Scientist: The target is a bacterial pantoate--beta-alanine ligase (AMP-forming), possibly just one domain of it: MSSRNVYLSPEQRAQSTVLYRALQRAKALVESGERDARKIIAEMQQLIATASEAKIDYIEIVSTKDLQPIERLDGQVLIALAVYFGKARLIDNIILEISGAHVREIAALP

The starting design is a 74-residue minibinder: QEEAERRIQKYAIAEAIKLRRELPGKNIRRIFIWIIPDDDDDDYVTVIIGFYILNSDGSITYLEFRFRAPLDLQ

Predicted complex (target, then binder):
């Protein structure tokens, strides 16, 4: 069973939107042409740092084929993070399909 | 319904990354995630995470992790 008994304080709950916002920032960077995974991760880290209660477990950009970290974004990639607020560990991710300059978000891969 | 499937997929992906991080130094050739209906309870799904690892002798080790997850996962 997941974290049914782990609660966020009101302040932590207000800050938890930072996960969504970090993923949207990453998407915007890729849409603008950025392909360097380290630069995208650094931008996400900077945004998450504005949430004083957040403690990053990981931020990774991986290939959807093998879930291994990649350095340059191409093809189908997954941008994923896990962040602690106290004992609560929150997760989120997006999947992007990149073909040259063309970028679209996809919901899931079989 | 569709929202629940998306949340379970995100959970399954997070677990797959966590498990991969617990296998340092392994030559992982493929990771897959399979989410199927639970045979015993319609309110659950079975999440299957598989790893194909290439060993130094050229053989393949397959590791599989299975979890039950409720459809109302938060």
């Amino acid at each position: 069973m997941s974290s049914r008994n782990v609660y966020l304080s009101p302040e932590q709950r207000a800050q938890s939107t930072v996960l969504y916002r970090a993923l949207q920032r990453a998407k915007a960077l890729v849409e603008s042409g950025e392909r360097d995974a380290r630069k995208i991760i650094a931008e996400m880290q900077q945004l998450i740092a504005t949430a004083s209660e957040a403690k990053i477990d990981y931020i990774e950009i991986v290939s959807t084929k093998d879930l291994q970290p990649i350095e340059r974004l191409d093809g189908q990639v997954l941008i994923a993070l896990a962040v602690y607020f106290g004992k609560a560990r929150l997760i989120d991710n997006i999947i992007l399909e990149i073909s040259g300059a063309h970028v679209r978000e996809i919901a899931a891969l079989p | 319904q569709e929202e629940a499937e998306r949340r379970i997929q995100k959970y399954a992906i997070a677990e797959a990354i966590k498990l991969r991080r617990e296998l340092p130094g392994k030559n992982i050739r493929r990771i897959f995630i399979w989410i199927i209906p639970d045979d015993d309870d319609d309110d659950y799904v079975t999440v299957i995470i598989g790893f194909y690892i290439l060993n130094s002798d050229g053989s393949i080790t397959y590791l599989e992790f299975r979890f039950r997850a409720p459809l109302d996962l938060q």

Where do they meet?

Colleague: The binder's first helix lies against target strands carrying Y58, E60, L78, I91 and D92, while its first strand meets the target loop around D66 and L67. Every structure here is computed, and every verdict on binding comes from a prediction, with nothing measured.

Scientist: The first trial is K10→R. Binder K10, in the helix, forms a salt bridge with target D92. Gain, loss or no change?

Colleague: A predicted loss, with no reliable placement on the target. Arginine keeps the charge, so its broader tip may be what fits poorly.

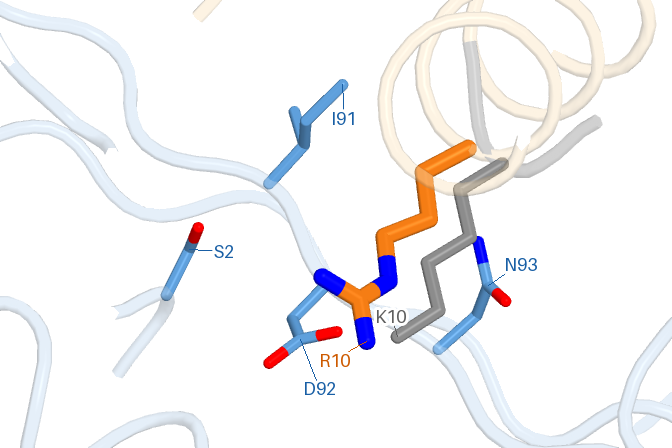
K10→R near target I91, D92 and N93, with the old side chain gray, the new one orange and target residues blue. In every panel, a dashed line is a polar contact in that particular model; only those that persist from model to model count as bonds in the text.

Scientist: Next is P24→R + I31→L. Binder loop residue P24 has no lasting contact, and strand residue I31 rests on target D66 and L67. Is affinity likely to rise or fall?

Colleague: It is predicted to fall, and the pose becomes uncertain. Removing proline could loosen the loop, or leucine could suit the strand less well.

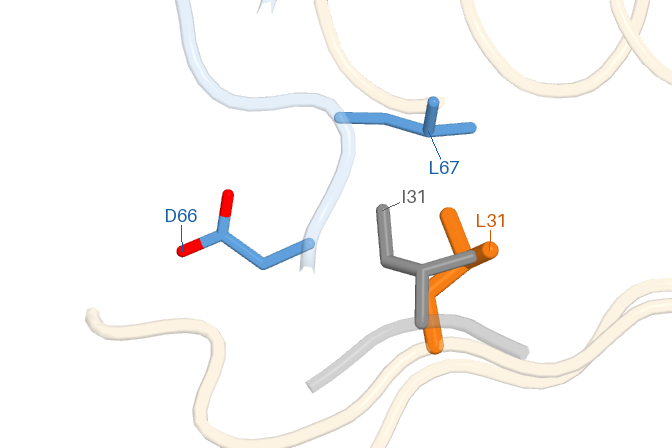
I31→L beside target D66 and L67.

Scientist: Does K10→N + I17→L hurt? K10 pairs with target D92, and helix residue I17 lies against target Y58.

Colleague: No, predicted binding stays about the same. N10 hydrogen-bonds to target D92 and N93, perhaps making up for the salt bridge, and L17 touches Y58 and L67. Binder I31 gains a backbone hydrogen bond as I28 loses one. The start remains the working design.

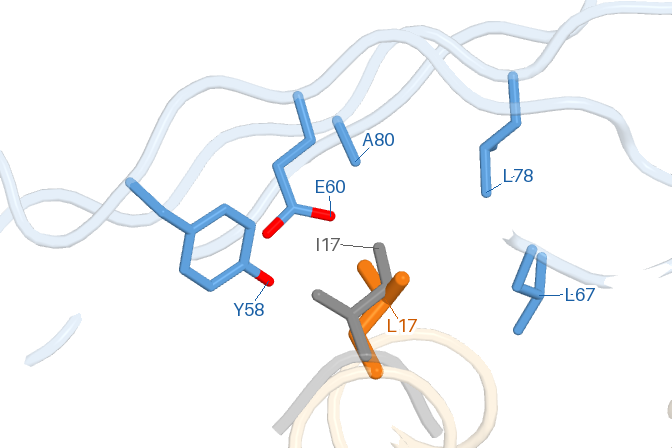
I17→L among target Y58, E60, L67, L78 and A80.

Scientist: Binder A14 sits against target I91, and P70, in the third strand, makes no steady contact. True or false: A14→F + P70→V binds about as well as the working design?

Colleague: False; it is predicted to bind far worse, with no dependable pose. A phenyl ring may not fit between helix and target, though the proline change could also contribute.

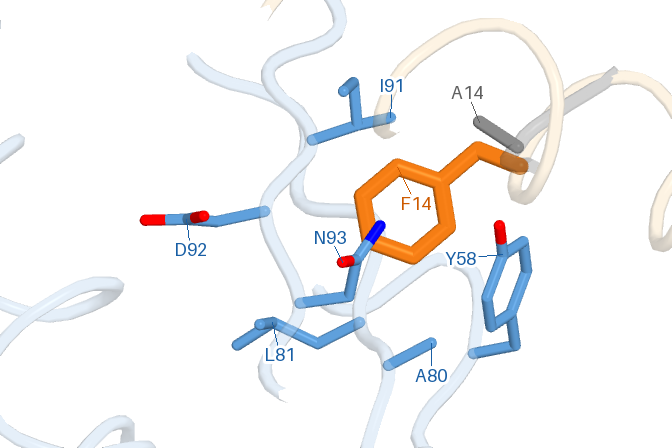
A14→F, overlaid on the earlier pose, near target Y58, A80 and I91.

Scientist: Now K26→Y + I31→A. Binder K26 is in a loop without stable contact, and I31 rests on target D66 and L67. Gain, loss or neither?

Colleague: A predicted gain, so this becomes the working design. A31 keeps those contacts and adds a backbone-to-backbone hydrogen bond with target K65. Y26 only grazes target Q68, and binder R20 now packs against L67. A smaller side chain may let the strand settle closer, but neither change is tested alone.

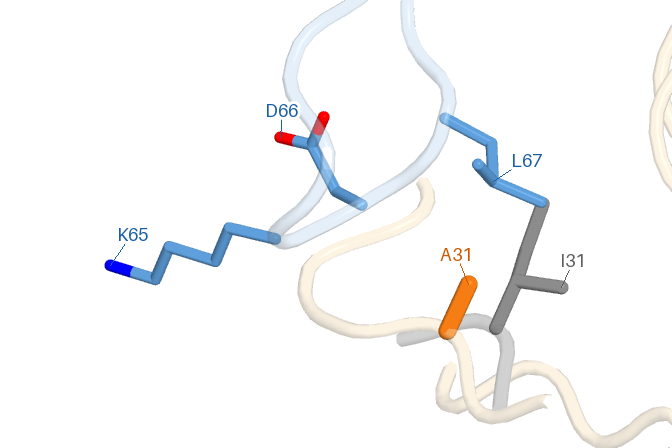
I31→A beside target K65, D66 and L67.

Scientist: W34→G changes a residue in the binder's first strand that has no steady hold on the target. Which way does affinity go?

Colleague: Sharply down in the prediction, and the pose is unreliable. Interface contacts don't explain this. Tryptophan may support the binder's fold, and flexible glycine tends to destabilize strands.

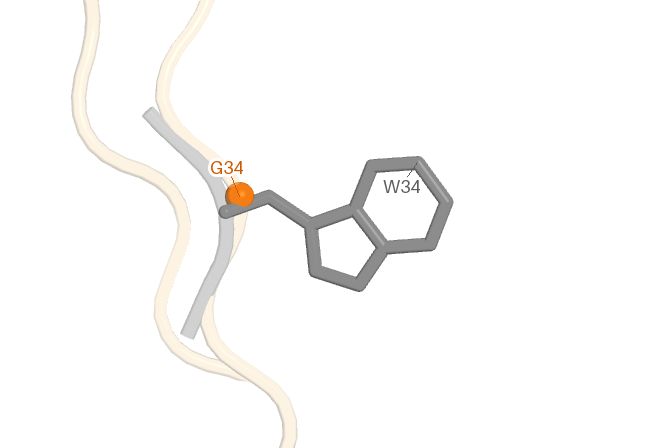
W34→G, overlaid on the earlier pose, with no target residue close enough to draw.

Scientist: Binder Y11, in the helix, just brushes target I91. Is Y11→W likely to harm the interaction?

Colleague: Yes, the predicted harm is large, and no convincing pose emerges. So light a contact explains little, but the position may depend on tyrosine's particular size and shape.

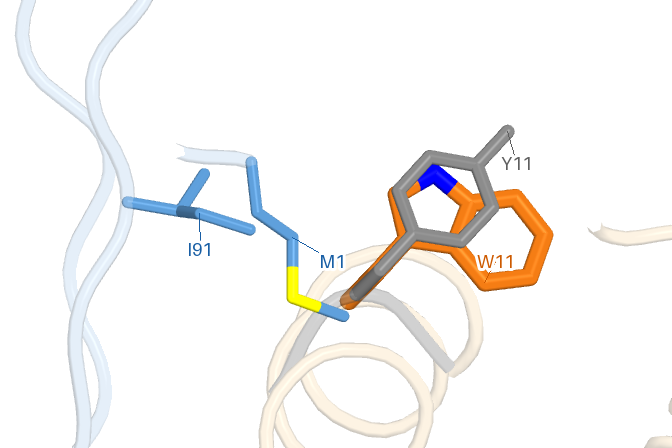
Y11→W, overlaid on the earlier pose, near target M1 and I91.

Scientist: Binder strand residue R30 lightly touches target K65 and D66. Suppose I claim R30→E binds about equally.

Colleague: False; it is predicted to bind better and is carried forward. E30 still only brushes those residues, while binder K10 gains packing and a backbone hydrogen bond with target N93. A negative charge may be more welcome near K65, but D66 is close too, so that explanation is tentative.

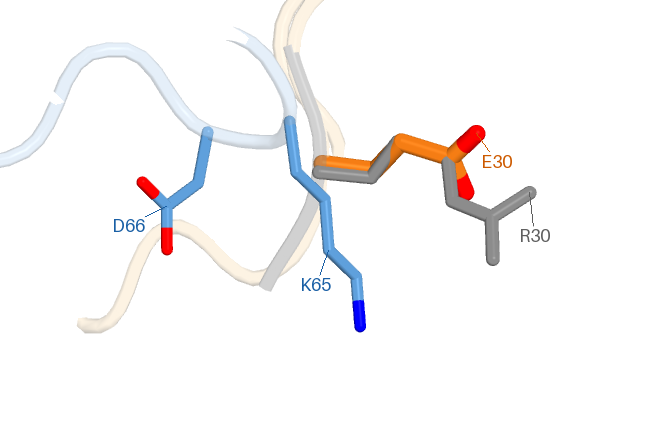
R30→E beside target K65 and D66.

Scientist: Then R20→K + Y62→R. In the helix, R20 forms a salt bridge with target E60, hydrogen-bonds to the L67 backbone and packs against L67, Q68 and P69. Binder Y62, in the third strand, has no regular contact. Gain or loss?

Colleague: A predicted gain, and both changes join the working design. K20 keeps the salt bridge, hydrogen bond and L67 packing, but gives up Q68 and P69. R62 has no regular contact either. Slimmer lysine may fit better, or R62 may act indirectly; the contacts don't settle it.

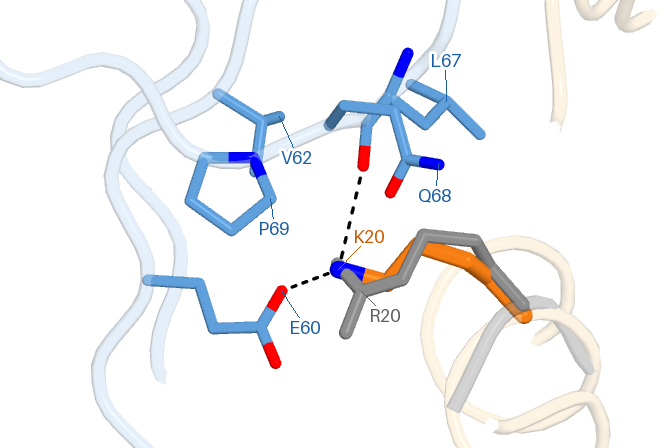
R20→K among target E60, V62, L67, Q68 and P69.

Scientist: What about I17→L alone, where the isoleucine lies against target Y58? Is it likely to gain or lose affinity?

Colleague: To lose it, by the prediction. L17 still touches Y58, but binder R21 loses its salt bridge to target E60, and K10 trades its N93 contacts for packing on D92. Leucine's different branching may nudge the helix, an effect perhaps masked in the earlier pairing with N10.

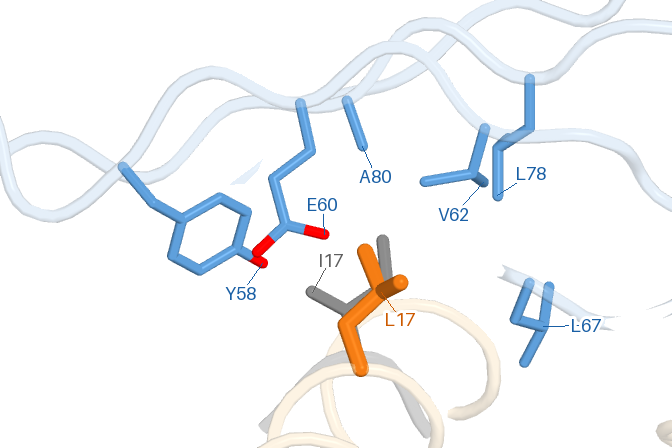
I17→L near target Y58, E60, V62 and L78.

Scientist: Binder A14 packs against target I91, and Q74, at the binder's tail, grazes target S3. Does A14→R + Q74→R hurt?

Colleague: Yes, predicted binding drops steeply and the placement is uncertain. As with phenylalanine, crowding at position 14 is plausible, although both trials include another change.

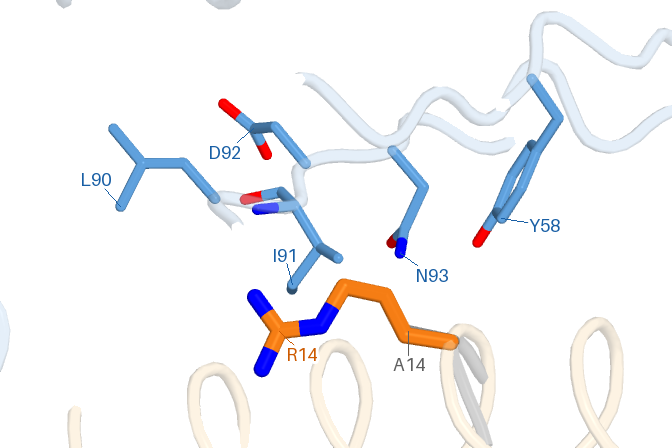
A14→R, overlaid on the earlier pose, near target Y58, I91 and D92.

Scientist: In I17→L + L73→V, I17 contacts target Y58, while L73, in the binder's tail, has no steady partner. True or false: binding holds level?

Colleague: False; the prediction is weaker binding. L17 keeps Y58, and V73 finds no partner. Binder K10 again loses target N93, and binder R21 comes near the like charge of target R89. This resembles the result with I17→L alone, which makes it the likelier cause.

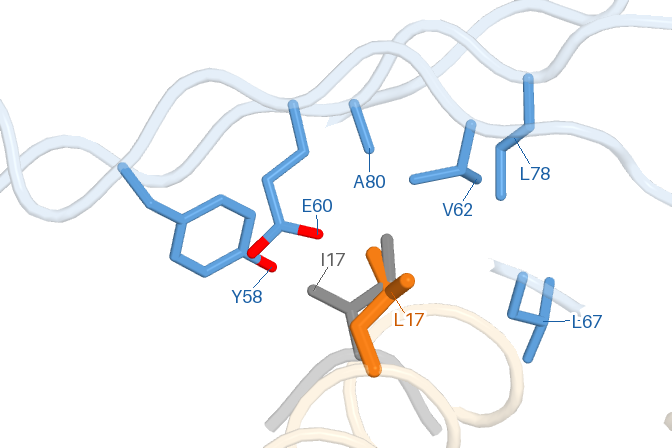
I17→L amid target Y58, E60, L67 and A80.

Scientist: Take Q9→A + A31→Q. Helix residue Q9 hydrogen-bonds to the backbone of target A107 and L109 and packs on A108. A31 bonds to the target K65 backbone and touches D66 and L67. Gain, loss or no change?

Colleague: A large predicted loss, without a trustworthy pose. Alanine cannot make Q9's side-chain hydrogen bonds, and glutamine may crowd the target loop. Either could be responsible.

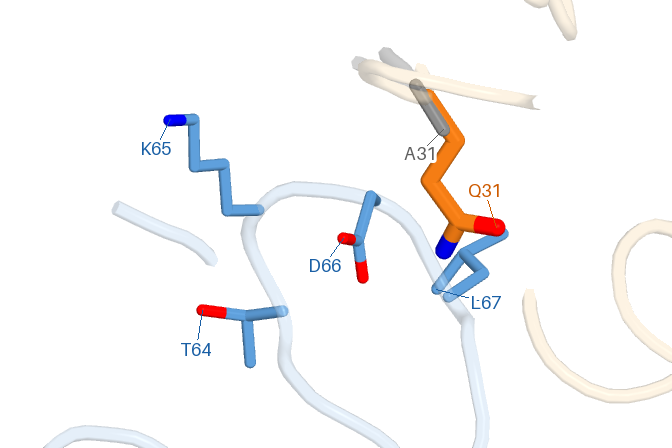
A31→Q, overlaid on the earlier pose, beside target T64 through L67.

Scientist: For Y11→E + A31→T, Y11 now packs against target I91, and A31 holds the target's K65–L67 loop. Is affinity likely to rise or fall?

Colleague: It is expected to fall. T31 keeps alanine's contacts and even adds a hydrogen bond to the K65 backbone, while E11 scarcely reaches I91. That suggests the cost lies in replacing an aromatic ring with a charge beside a nonpolar residue, though threonine isn't cleared.

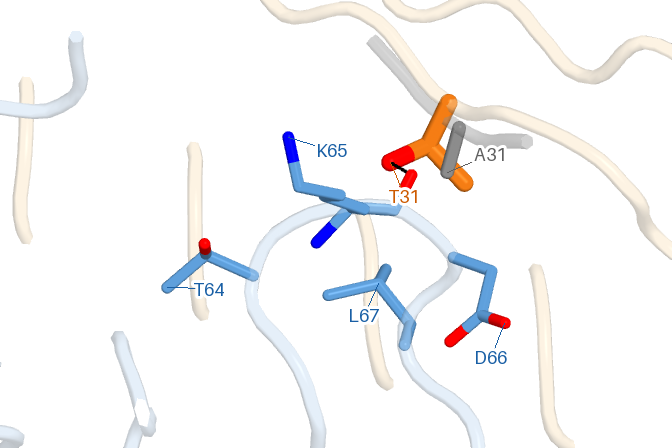
A31→T beside target T64, K65, D66 and L67.

Scientist: Helix residue I13 packs against target L78, N93 and L109, and K20 engages target E60 and L67. Does I13→L + K20→Y harm binding?

Colleague: Yes, severely in the prediction, and the pose is in doubt. Tyrosine cannot form the E60 salt bridge, and leucine may fit the patch around L78 differently. Their shares can't be separated.

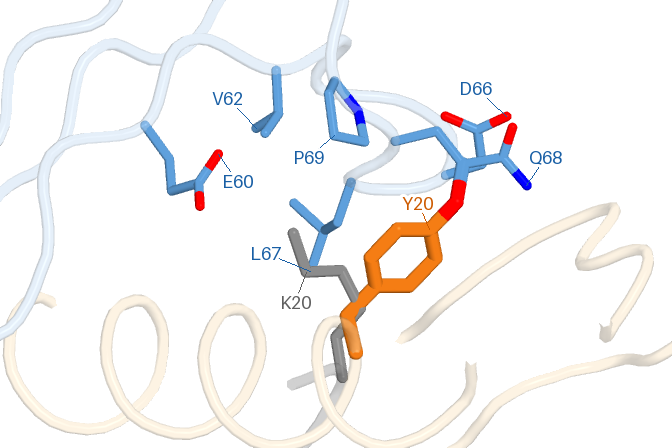
K20→Y near target E60, V62, L67 and P69.

Scientist: Consider K20→W + E30→Q. K20 bridges to target E60 and both hydrogen-bonds to and packs on L67; E30 brushes target K65 and D66. Is it true that binding stays about equal?

Colleague: No, it is predicted to be far worse. W20 lies against E60 and P69, but the salt bridge and the L67 contacts are gone. Q30 touches as lightly as E30 did. Losing lysine's polar interactions is the likelier cause, though the lost charge at 30 may matter.

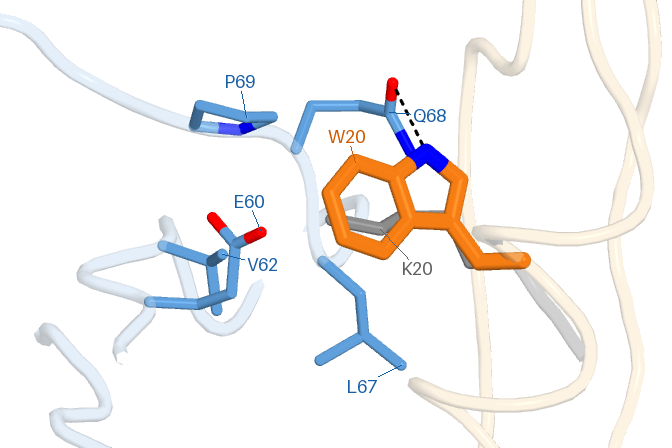
K20→W among target E60, V62, L67, Q68 and P69.

Scientist: Which design is best overall?

Colleague: The one carrying R20→K + K26→Y + R30→E + I31→A + Y62→R. It has a confidently modelled interface and is predicted to bind far better than the start: QEEAERRIQKYAIAEAIKLKRELPGYNIREAFIWIIPDDDDDDYVTVIIGFYILNSDGSITRLEFRFRAPLDLQ

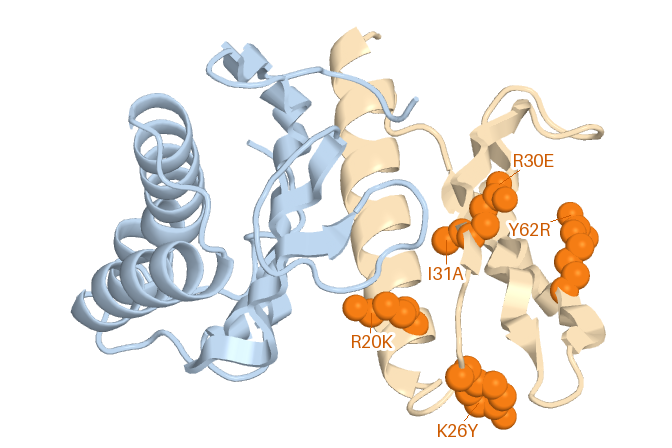
The final complex, with the target pale blue, the binder pale orange and side chains that differ from the start as orange spheres.

Scientist: So what does this target want from a binder?

Colleague: The predictions favor a helix with closely fitted packing residues: Y11 and a small A14 against target I91, I13 against L78 and L109, and I17 against Y58. Around them, positively charged K10 meets target D92, K20 and R21 meet E60, and Q9 hydrogen-bonds to the backbone near A108. On the first strand, they favor a small residue at 31 with its backbone bonded to target K65, and glutamate over arginine at 30, while I33 packs against target L109.

They disfavor arginine at 10, tryptophan at 11, leucine at 17 and glycine in place of W34. Bulk at 14, aromatics at 20, glutamate at 11 and longer side chains at 31 also look unfavorable, although that evidence comes only from paired changes.